Editing a minibinder against a Rathayibacter ChrR-like cupin protein

The surface this binder covers is a largely hydrophobic stretch of beta strands, bordered by loops and short helices, on a ChrR-like cupin domain-containing protein from Rathayibacter. The binder has 74 residues and meets that surface mainly with its first two helices. All structures and binding changes described here are computed, not measured.

Target sequence: MLNQSEHSVPVLFRTLANGGFGESALTFEPLTSDGRSGVEIHRLYTAAETGGSAAAVVRYLPGATAKTHRHTGHELIYVVSGELETEAGRHPAGSLLSLSPDSVHTPRSPLGCLALVVWEKAVQPL

Starting binder: QKSEEEYQKEFAILFMQIIFFLIKKAGGKPKPAERVFKTLLKLFPGNEEIKKAYEAFKKGDYEKLEFYYKKLAQ

Predicted structure:
């Protein structure tokens, strides 16, 4: 039983969050549109910068809610921690939600959550 | 069923995919891609492979950047 191969084998990964998961290092601003309460945003880029898409890290504090609202474009939501509730149910960490243009939803997060959100603007008919 | 660490890994992989999308769309070292990278570094401050990937991005060494991305995705 020689451990030289085990010692010399590179660790294929280190723990990804080996210095902790740094959510607290991000700067969040309140996101209050659509009657949102307890929702904060750290913007990654805007549609103006890319010609059509935007992305952000969104934090729902415990008890966060929003009023029912309509999406104008496609939206992807990946829940990294906590839980997001919608009309389709409870979406815990690991959930990927795809919201079609013109869909309507009323999100809330009683326990809080952190998510990556990517938006695309819908093409407006003439 | 997945651990918190596995969900965080998927999160990091998504950030890297966004970075590659932005590079492919705009070329060079687009400011939005660097901003996404800096956020990724803040989210995972102890991860040496993410740090090495960022150094490759800063140098414009996209072959090496892809190498570190693939290591993260394994």
């Amino acid at each position: 039983m020689l451990n030289q191969s085990e010692h010399s084998v590179p660790v294929l990964f280190r723990t990804l969050a080996n210095g902790g998961f740094g959510e607290s290092a991000l700067t969040f601003e309140p996101l209050t549109s659509d009657g949102r309460s307890g929702v904060e945003i750290h913007r990654l880029y805007t549609a103006a910068e890319t010609g059509g898409s935007a992305a952000a890290v969104v934090r729902y504090l415990p008890g966060a809610t929003a009023k029912t609202h309509r999406h104008t474009g496609h939206e992807l939501i990946y829940v990294v921690s906590g839980e997001l509730e919608t009309e389709a149910g409870r979406h815990p960490a690991g959930s990927l939600l795809s919201l079609s243009p013109d869909s309507v939803h009323t999100p809330r997060s009683p326990l809080g959550c952190l998510a990556l959100v990517v938006w695309e603007k819908a093409v407006q008919p003439l | 069923q997945k651990s918190e660490e596995e969900y965080q890994k998927e999160f990091a992989i998504l950030f890297m995919q966004i970075i590659f999308f932005l590079i492919k769309k705009a070329g060079g070292k687009p400011k939005p891609a660097e901003r996404v990278f800096k956020t990724l570094l803040k989210l995972f401050p102890g991860n040496e492979e993410i740090k090495k990937a960022y150094e490759a991005f800063k140098k414009g060494d996209y072959e090496k950047l892809e190498f570190y991305y693939k290591k993260l995705a394994q």

Each trial edits the parent sequence, meaning the best design so far, and is compared with it.

Trial 1. Leu22Met in helix 1 is paired with Pro32Phe in helix 2. Both original residues rest against the target's Tyr45, and the proline also touches its Glu49. Should these edits be adopted, the target is predicted to be held more weakly. The variant has no reliable placement on the target. A longer chain and a bulky ring may crowd the tyrosine, though either edit could be responsible.

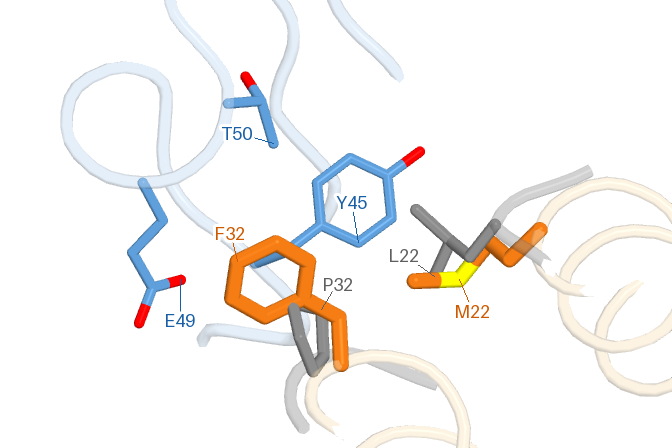
Leu22Met and Pro32Phe beside the target's Tyr45, Glu49 and Thr50, with old side chains in gray, new ones in orange and target residues in blue. Throughout, dashed lines are the polar contacts of just the one model drawn; a bond that most other predictions lack is treated as absent in the text.

Trial 2. Arg35Trp replaces a helix 2 arginine that forms a salt bridge with the target's Glu49 and a hydrogen bond to the backbone of its Leu44. If this edit is applied, predicted binding goes down sharply, and the docking becomes uncertain. Tryptophan has neither the charge nor the flexible reach of arginine, so it probably cannot serve both partners.

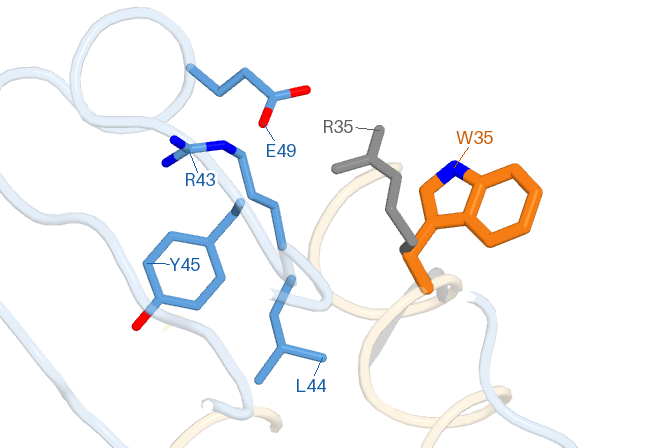
Arg35Trp, laid onto the parent's pose, near the target's Leu44, Tyr45 and Glu49.

Trial 3. Pro45Glu changes the loop after helix 2, where the proline only grazes the target's Gly19, Gly20 and Gly22. The modelled consequence is that binding worsens greatly, with no dependable complex. Such light contacts do not explain the loss. Proline restricts the backbone, so it may matter by shaping the binder's loop.

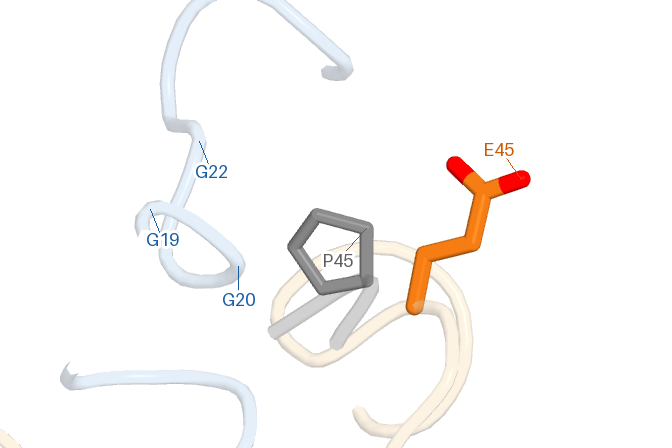
Pro45Glu next to the target's Gly19, Gly20 and Gly22.

Trial 4. Val36Ser alters a helix 2 residue lying against the target's Tyr45, and Asn47Met alters a loop residue that brushes the target's Thr15 and Leu16. The variant's predicted grip loosens a great deal, and its position is unresolved. Serine would give the tyrosine less nonpolar surface, but the loop edit may contribute too.

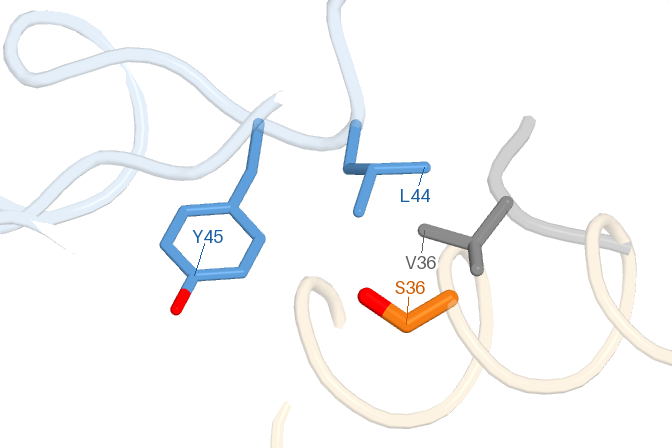
Val36Ser by the target's Leu44 and Tyr45.

Trial 5. Phe44Met swaps out a loop ring that nestles among the target's Leu16, Ala17 and Phe21. With this edit, the target is expected to be held more weakly, and no trustworthy pose emerges. Methionine is still hydrophobic, which suggests that the flat, rigid shape of phenylalanine matters here.

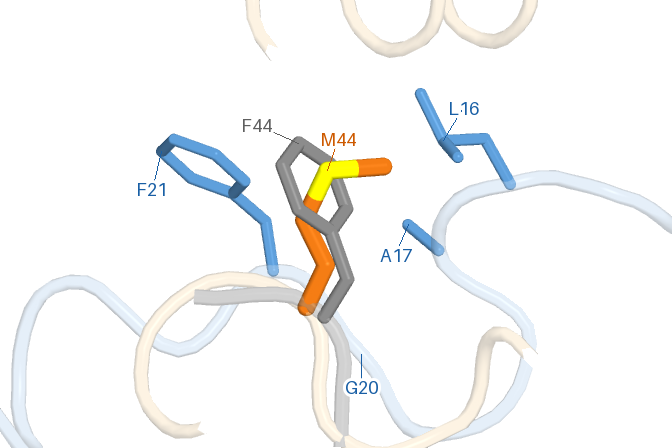
Phe44Met, overlaid on the parent's pose, with the target's Leu16, Ala17 and Phe21.

Trial 6. Tyr7Lys edits helix 1 where the tyrosine lies over the target's Ala93 and Gly94 and its backbone hydrogen-bonds to the target's Tyr78. If it is applied, computed binding drops steeply, leaving the placement in doubt. The likely trouble is a charged side chain on a patch that offers mostly nonpolar contact.

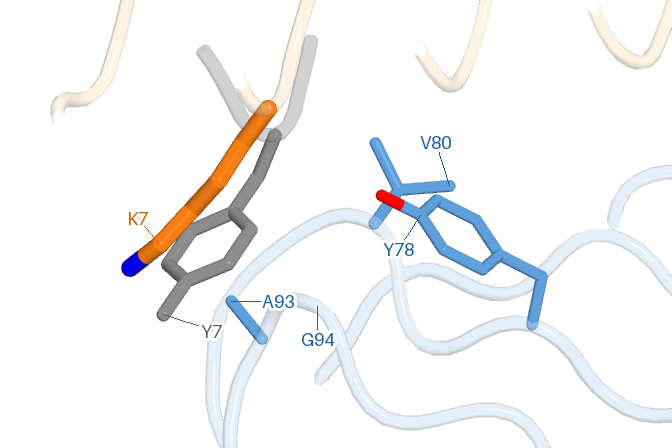
Tyr7Lys among the target's Tyr78, Val80, Ala93 and Gly94.

Trial 7. Phe11Val shrinks a helix 1 residue surrounded by the target's Phe21, Val57, Tyr78, Val80 and Leu116. The predicted result is that binding worsens, with no well-defined arrangement of the chains. Valine is probably too short to fill this hydrophobic pocket, and its branching also suits a helix less well.

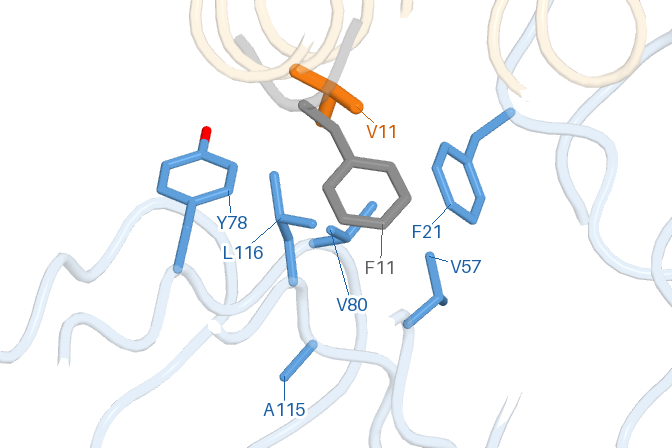
Phe11Val with the target's Phe21, Val57, Tyr78, Val80 and Leu116.

Trial 8. Arg35Leu removes the arginine bonded to the target's Glu49 and Leu44 backbone, while Leu72Trp enlarges a helix 4 residue that just reaches the target's Leu16. The modelled grip loosens, and the docking is unreliable. Leucine can make neither of arginine's polar bonds, which fits trial 2, although the tryptophan's share is unknown.

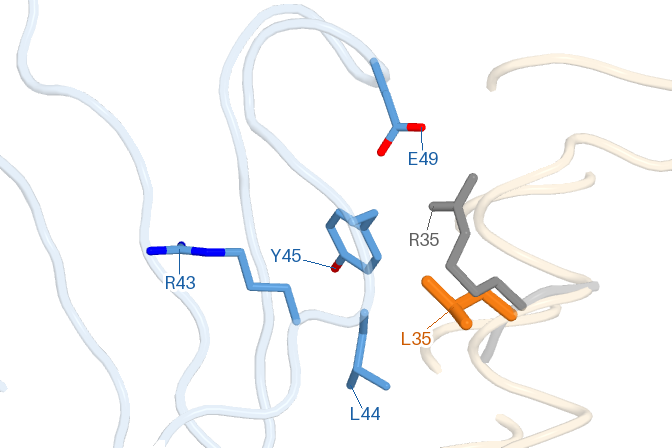
Arg35Leu, superimposed on the parent's pose, near the target's Leu44, Tyr45 and Glu49.

Trial 9. Ile18Phe and Leu43Phe add a ring to each main helix. The isoleucine contacts the target's Tyr45 and Leu116. The leucine contacts the target's Phe21 and Leu26 and shares a backbone hydrogen bond with its Gly22. Should both be adopted, the target is predicted to be held far more weakly. No convincing complex forms, perhaps because one or both sites lack room for a ring.

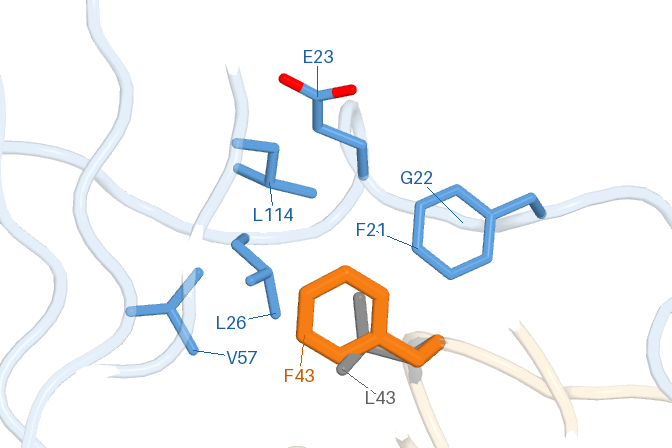
Leu43Phe, laid onto the parent's pose, beside the target's Phe21, Gly22 and Leu26.

Trial 10. Arg35Asn puts a short amide in place of the arginine that links to the target's Glu49 and Leu44, and Asn47Trp enlarges the loop residue skimming the target's Thr15 and Leu16. With these applied, predicted binding goes down and the pose is uncertain. The tryptophan clouds the reading, but polarity without length or charge seems insufficient at binder position 35.

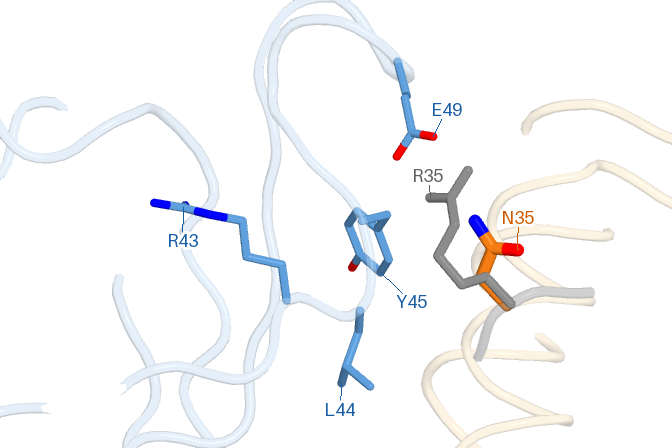
Arg35Asn facing the target's Leu44, Tyr45 and Glu49.

Trial 11. Glu10Phe replaces a helix 1 residue hydrogen-bonded to the target's Tyr78. Thr39Met replaces a helix 2 residue that hydrogen-bonds to the target's His42 and fits against it and the target's Leu26 and Leu44. The computed consequence is much worse binding, without a credible placement. Both side-chain hydrogen bonds are given up, and methionine may overfill the threonine's niche, but the effects cannot be separated.

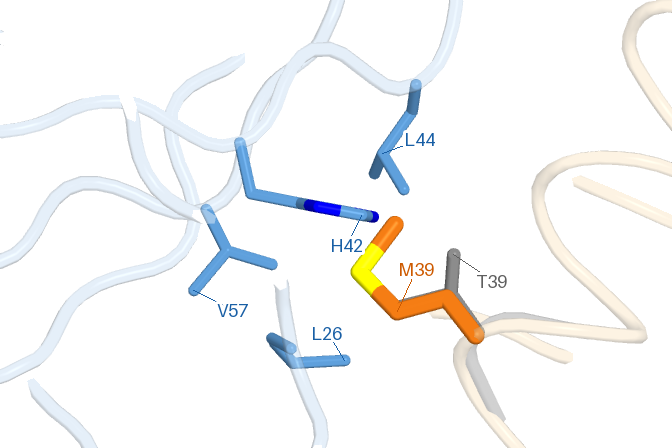
Thr39Met, overlaid on the parent's pose, with the target's Leu26, His42 and Leu44.

Trial 12. Tyr7Ile changes the residue covering the target's Ala93 and Gly94, and Ala26Lys changes a residue late in helix 1 that has no consistent target contact. The predicted grip tightens greatly, and this variant becomes the parent sequence. The binder's Ile7 keeps those contacts and adds packing against the target's Tyr78 and Val80, while its Lys26 hydrogen-bonds to the backbone of the target's Glu49. Elsewhere, the binder's Lys2 bonds to the target's Gly94 backbone, and its Lys9 and Glu10 meet the target's Phe13 and Tyr78 respectively, though its Phe11 leaves the target's Val57. Isoleucine plausibly suits the nonpolar patch that disfavored lysine, but either edit could supply the gain.

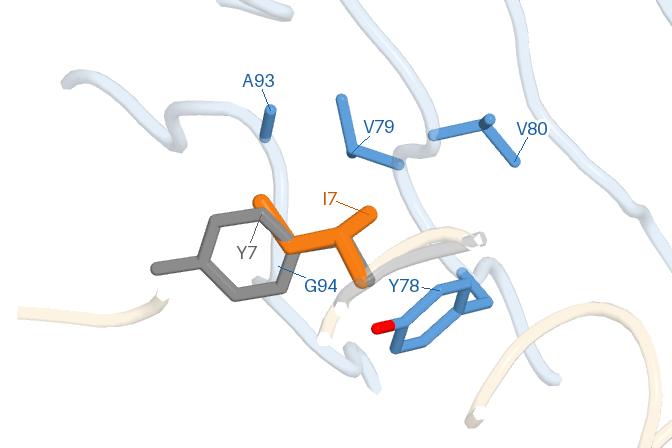
Tyr7Ile among the target's Tyr78, Val80, Ala93 and Gly94.

Trial 13. Gln8Leu edits a helix 1 residue touching the target's Phe21, and Glu66Leu edits a helix 4 residue with no regular target contact. Should they be adopted, the target is expected to be held more tightly, so both are carried forward. The binder's Leu8 still meets that ring and its Leu66 stays clear of the target, while its Lys9 and Asn47 lose packing with the target's Phe13 and Leu16 respectively. Leucine is likely a better partner for an aromatic ring than glutamine, though Leu66 might help through the binder's own fold.

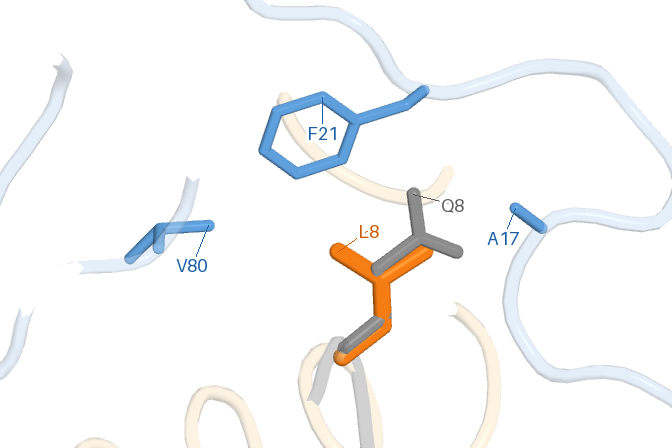
Gln8Leu near the target's Ala17, Phe21 and Val80.

Trial 14. Ile18Leu and Leu22Glu change helix 1 residues that both lean on the target's Tyr45, with the isoleucine also reaching its Leu116. If they are applied, modelled binding falls heavily and the docking becomes unclear. A carboxylate in a hydrophobic contact is the more obvious suspect, but the altered branching at binder position 18 could also count.

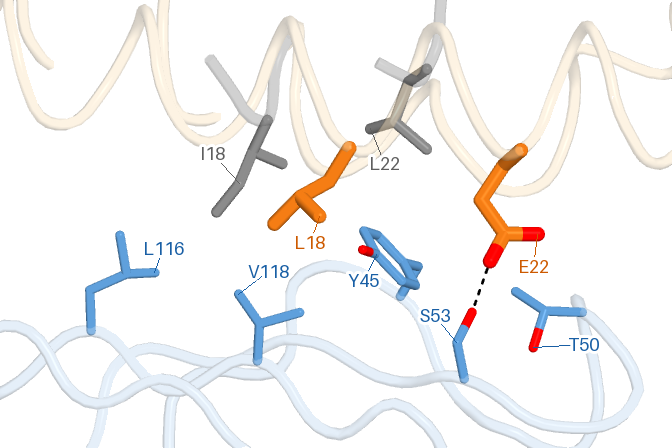
Ile18Leu and Leu22Glu with the target's Tyr45, Thr50 and Leu116.

Trial 15. Pro45Leu replaces the loop proline that lightly touches the target's Gly19, Gly20 and Gly22. In the prediction, binding worsens. The leucine makes no lasting target contact. The binder's Phe44 loses the target's Ala17 and its Asn47 loses a hydrogen bond to the target's Leu16 backbone, although its Lys9 regains the target's Phe13. Since charged and hydrophobic replacements both fare badly, the proline probably positions its loop neighbors.

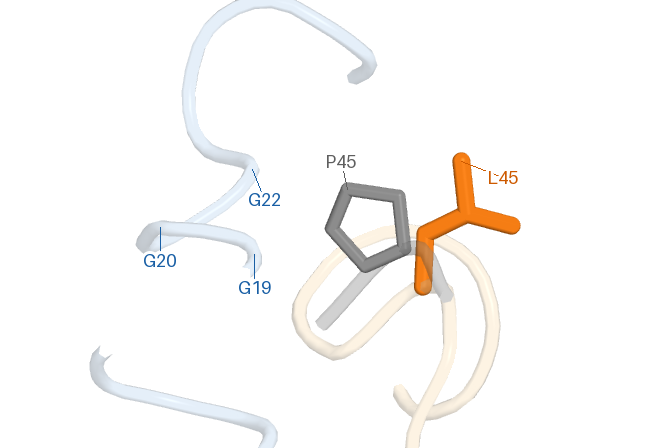
Pro45Leu next to the target's Gly19, Gly20 and Gly22.

Trial 16. Phe15Leu trims a helix 1 residue that sits against the target's Leu44 and Leu116. The computed grip tightens, and the edit joins the parent sequence. Of that pair, the leucine keeps only the target's Leu116. The binder's Ile7 and Phe11 also lose their backbone hydrogen bond and packing, respectively, with the target's Tyr78, and its Phe44 loses the target's Ala17. These contacts do not explain the gain; a smaller side chain may simply let the helix settle more comfortably.

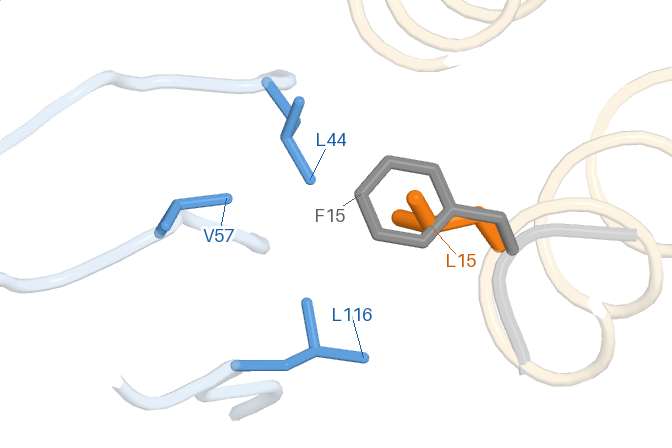
Phe15Leu with the target's Leu44, Val57 and Leu116.

Trial 17. Lys9Arg keeps the positive charge on a helix 1 residue lying against the target's Leu16. With this edit, the target is predicted to be held about equally tightly, so the parent sequence stays. Arginine instead hydrogen-bonds to the target's Phe13 backbone, and the binder's Phe44, Glu49 and Lys71 pick up the target's Ala17, Leu12 and Phe13 respectively. This edge of the interface seems to accept either long basic residue.

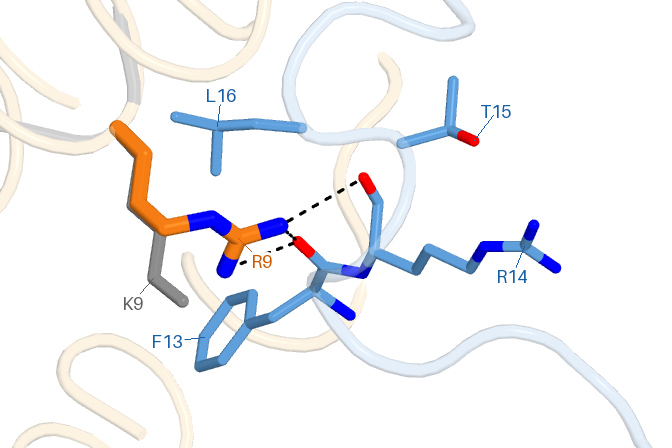
Lys9Arg beside the target's Phe13, Thr15 and Leu16.

Trial 18. Glu10Asn shortens a residue that both touches and hydrogen-bonds to the target's Tyr78, and Phe20Met alters a helix 1 residue without a stable target contact. If both are applied, predicted binding stays roughly flat, and neither is kept. Asparagine retains the packing but not the bond, and methionine remains off the interface. The binder's Ile7 and Phe11 recover their links to the target's Tyr78, while its Ile18 and Lys25 lose packing with the target's Leu116 and Thr50 respectively. The glutamate's bond looks dispensable, or at least replaceable.

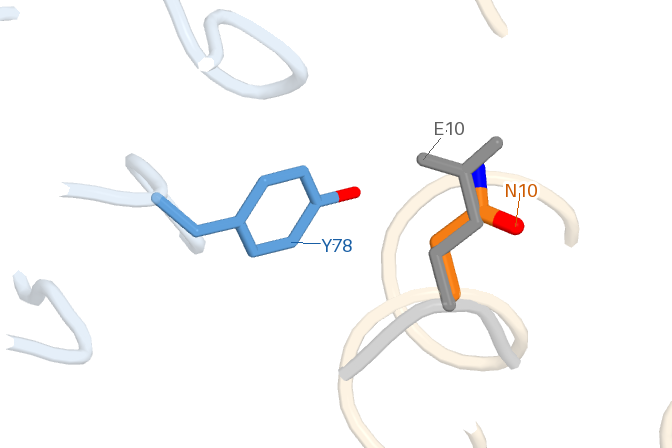
Glu10Asn next to the target's Tyr78.

Trial 19. Phe11Trp enlarges the ring now seated against the target's Phe21, Val80 and Leu116. The modelled consequence is that binding worsens greatly, and the parent sequence is retained. Tryptophan keeps those contacts and also reaches the target's Val57, Tyr78 and Leu114, but the binder's Ile18 loses the target's Leu116. The larger ring may wedge the helix out of position. Together with valine in trial 7, this points to a pocket sized for phenylalanine.

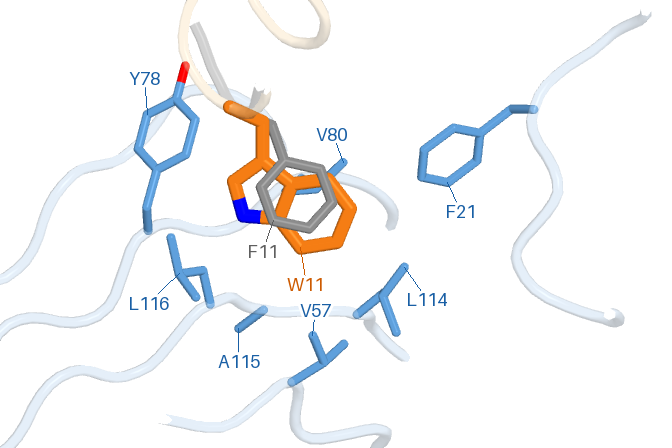
Phe11Trp with the target's Phe21, Val57, Tyr78, Val80, Leu114 and Leu116.

The best design overall comes from trial 16 and carries Tyr7Ile, Gln8Leu, Phe15Leu, Ala26Lys and Glu66Leu. It is predicted to bind far better than the starting binder, with a confidently modelled interface, although the Lys26 hydrogen bond from trial 12 does not persist.

Final binder: QKSEEEILKEFAILLMQIIFFLIKKKGGKPKPAERVFKTLLKLFPGNEEIKKAYEAFKKGDYEKLLFYYKKLAQ

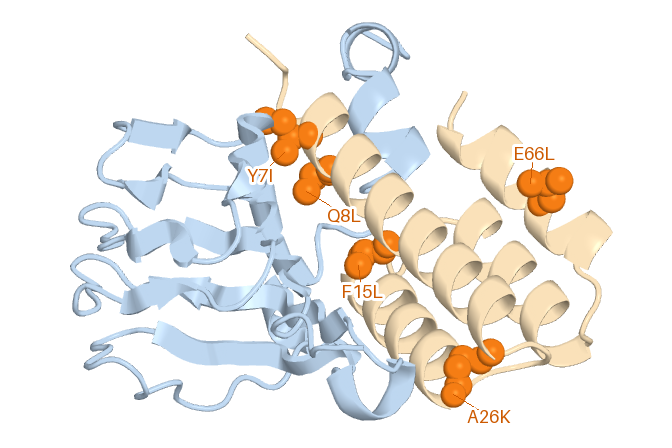
The final complex, with the target in pale blue, the binder in pale orange and the side chains that differ from the start as orange spheres.

For this target, the predictions favor a hydrophobic face on helix 1 with carefully sized side chains. Phenylalanine at binder position 11 and leucine at 15 fit against the target's Phe21, Val80 and Leu116 patch, each preferred in single edits. Isoleucine at 7 and leucine at 8 are favored on the evidence of paired edits. Also from paired edits, the binder's Ile18, Leu22, Pro32 and Val36 appear worth keeping around the target's Tyr45, as do its Thr39 and Leu43 by the target's Leu26.

The clearest polar preference is the binder's Arg35, which reaches both the target's Glu49 and its Leu44 backbone. In the following loop, the predictions favor the ring of Phe44 and the rigidity of Pro45, whereas binder positions 9 and 10 tolerate some polar alternatives. They disfavor charges on the nonpolar patches, replacing that arginine or proline, and either shrinking or enlarging the ring at position 11, where extra contacts come with weaker predicted binding.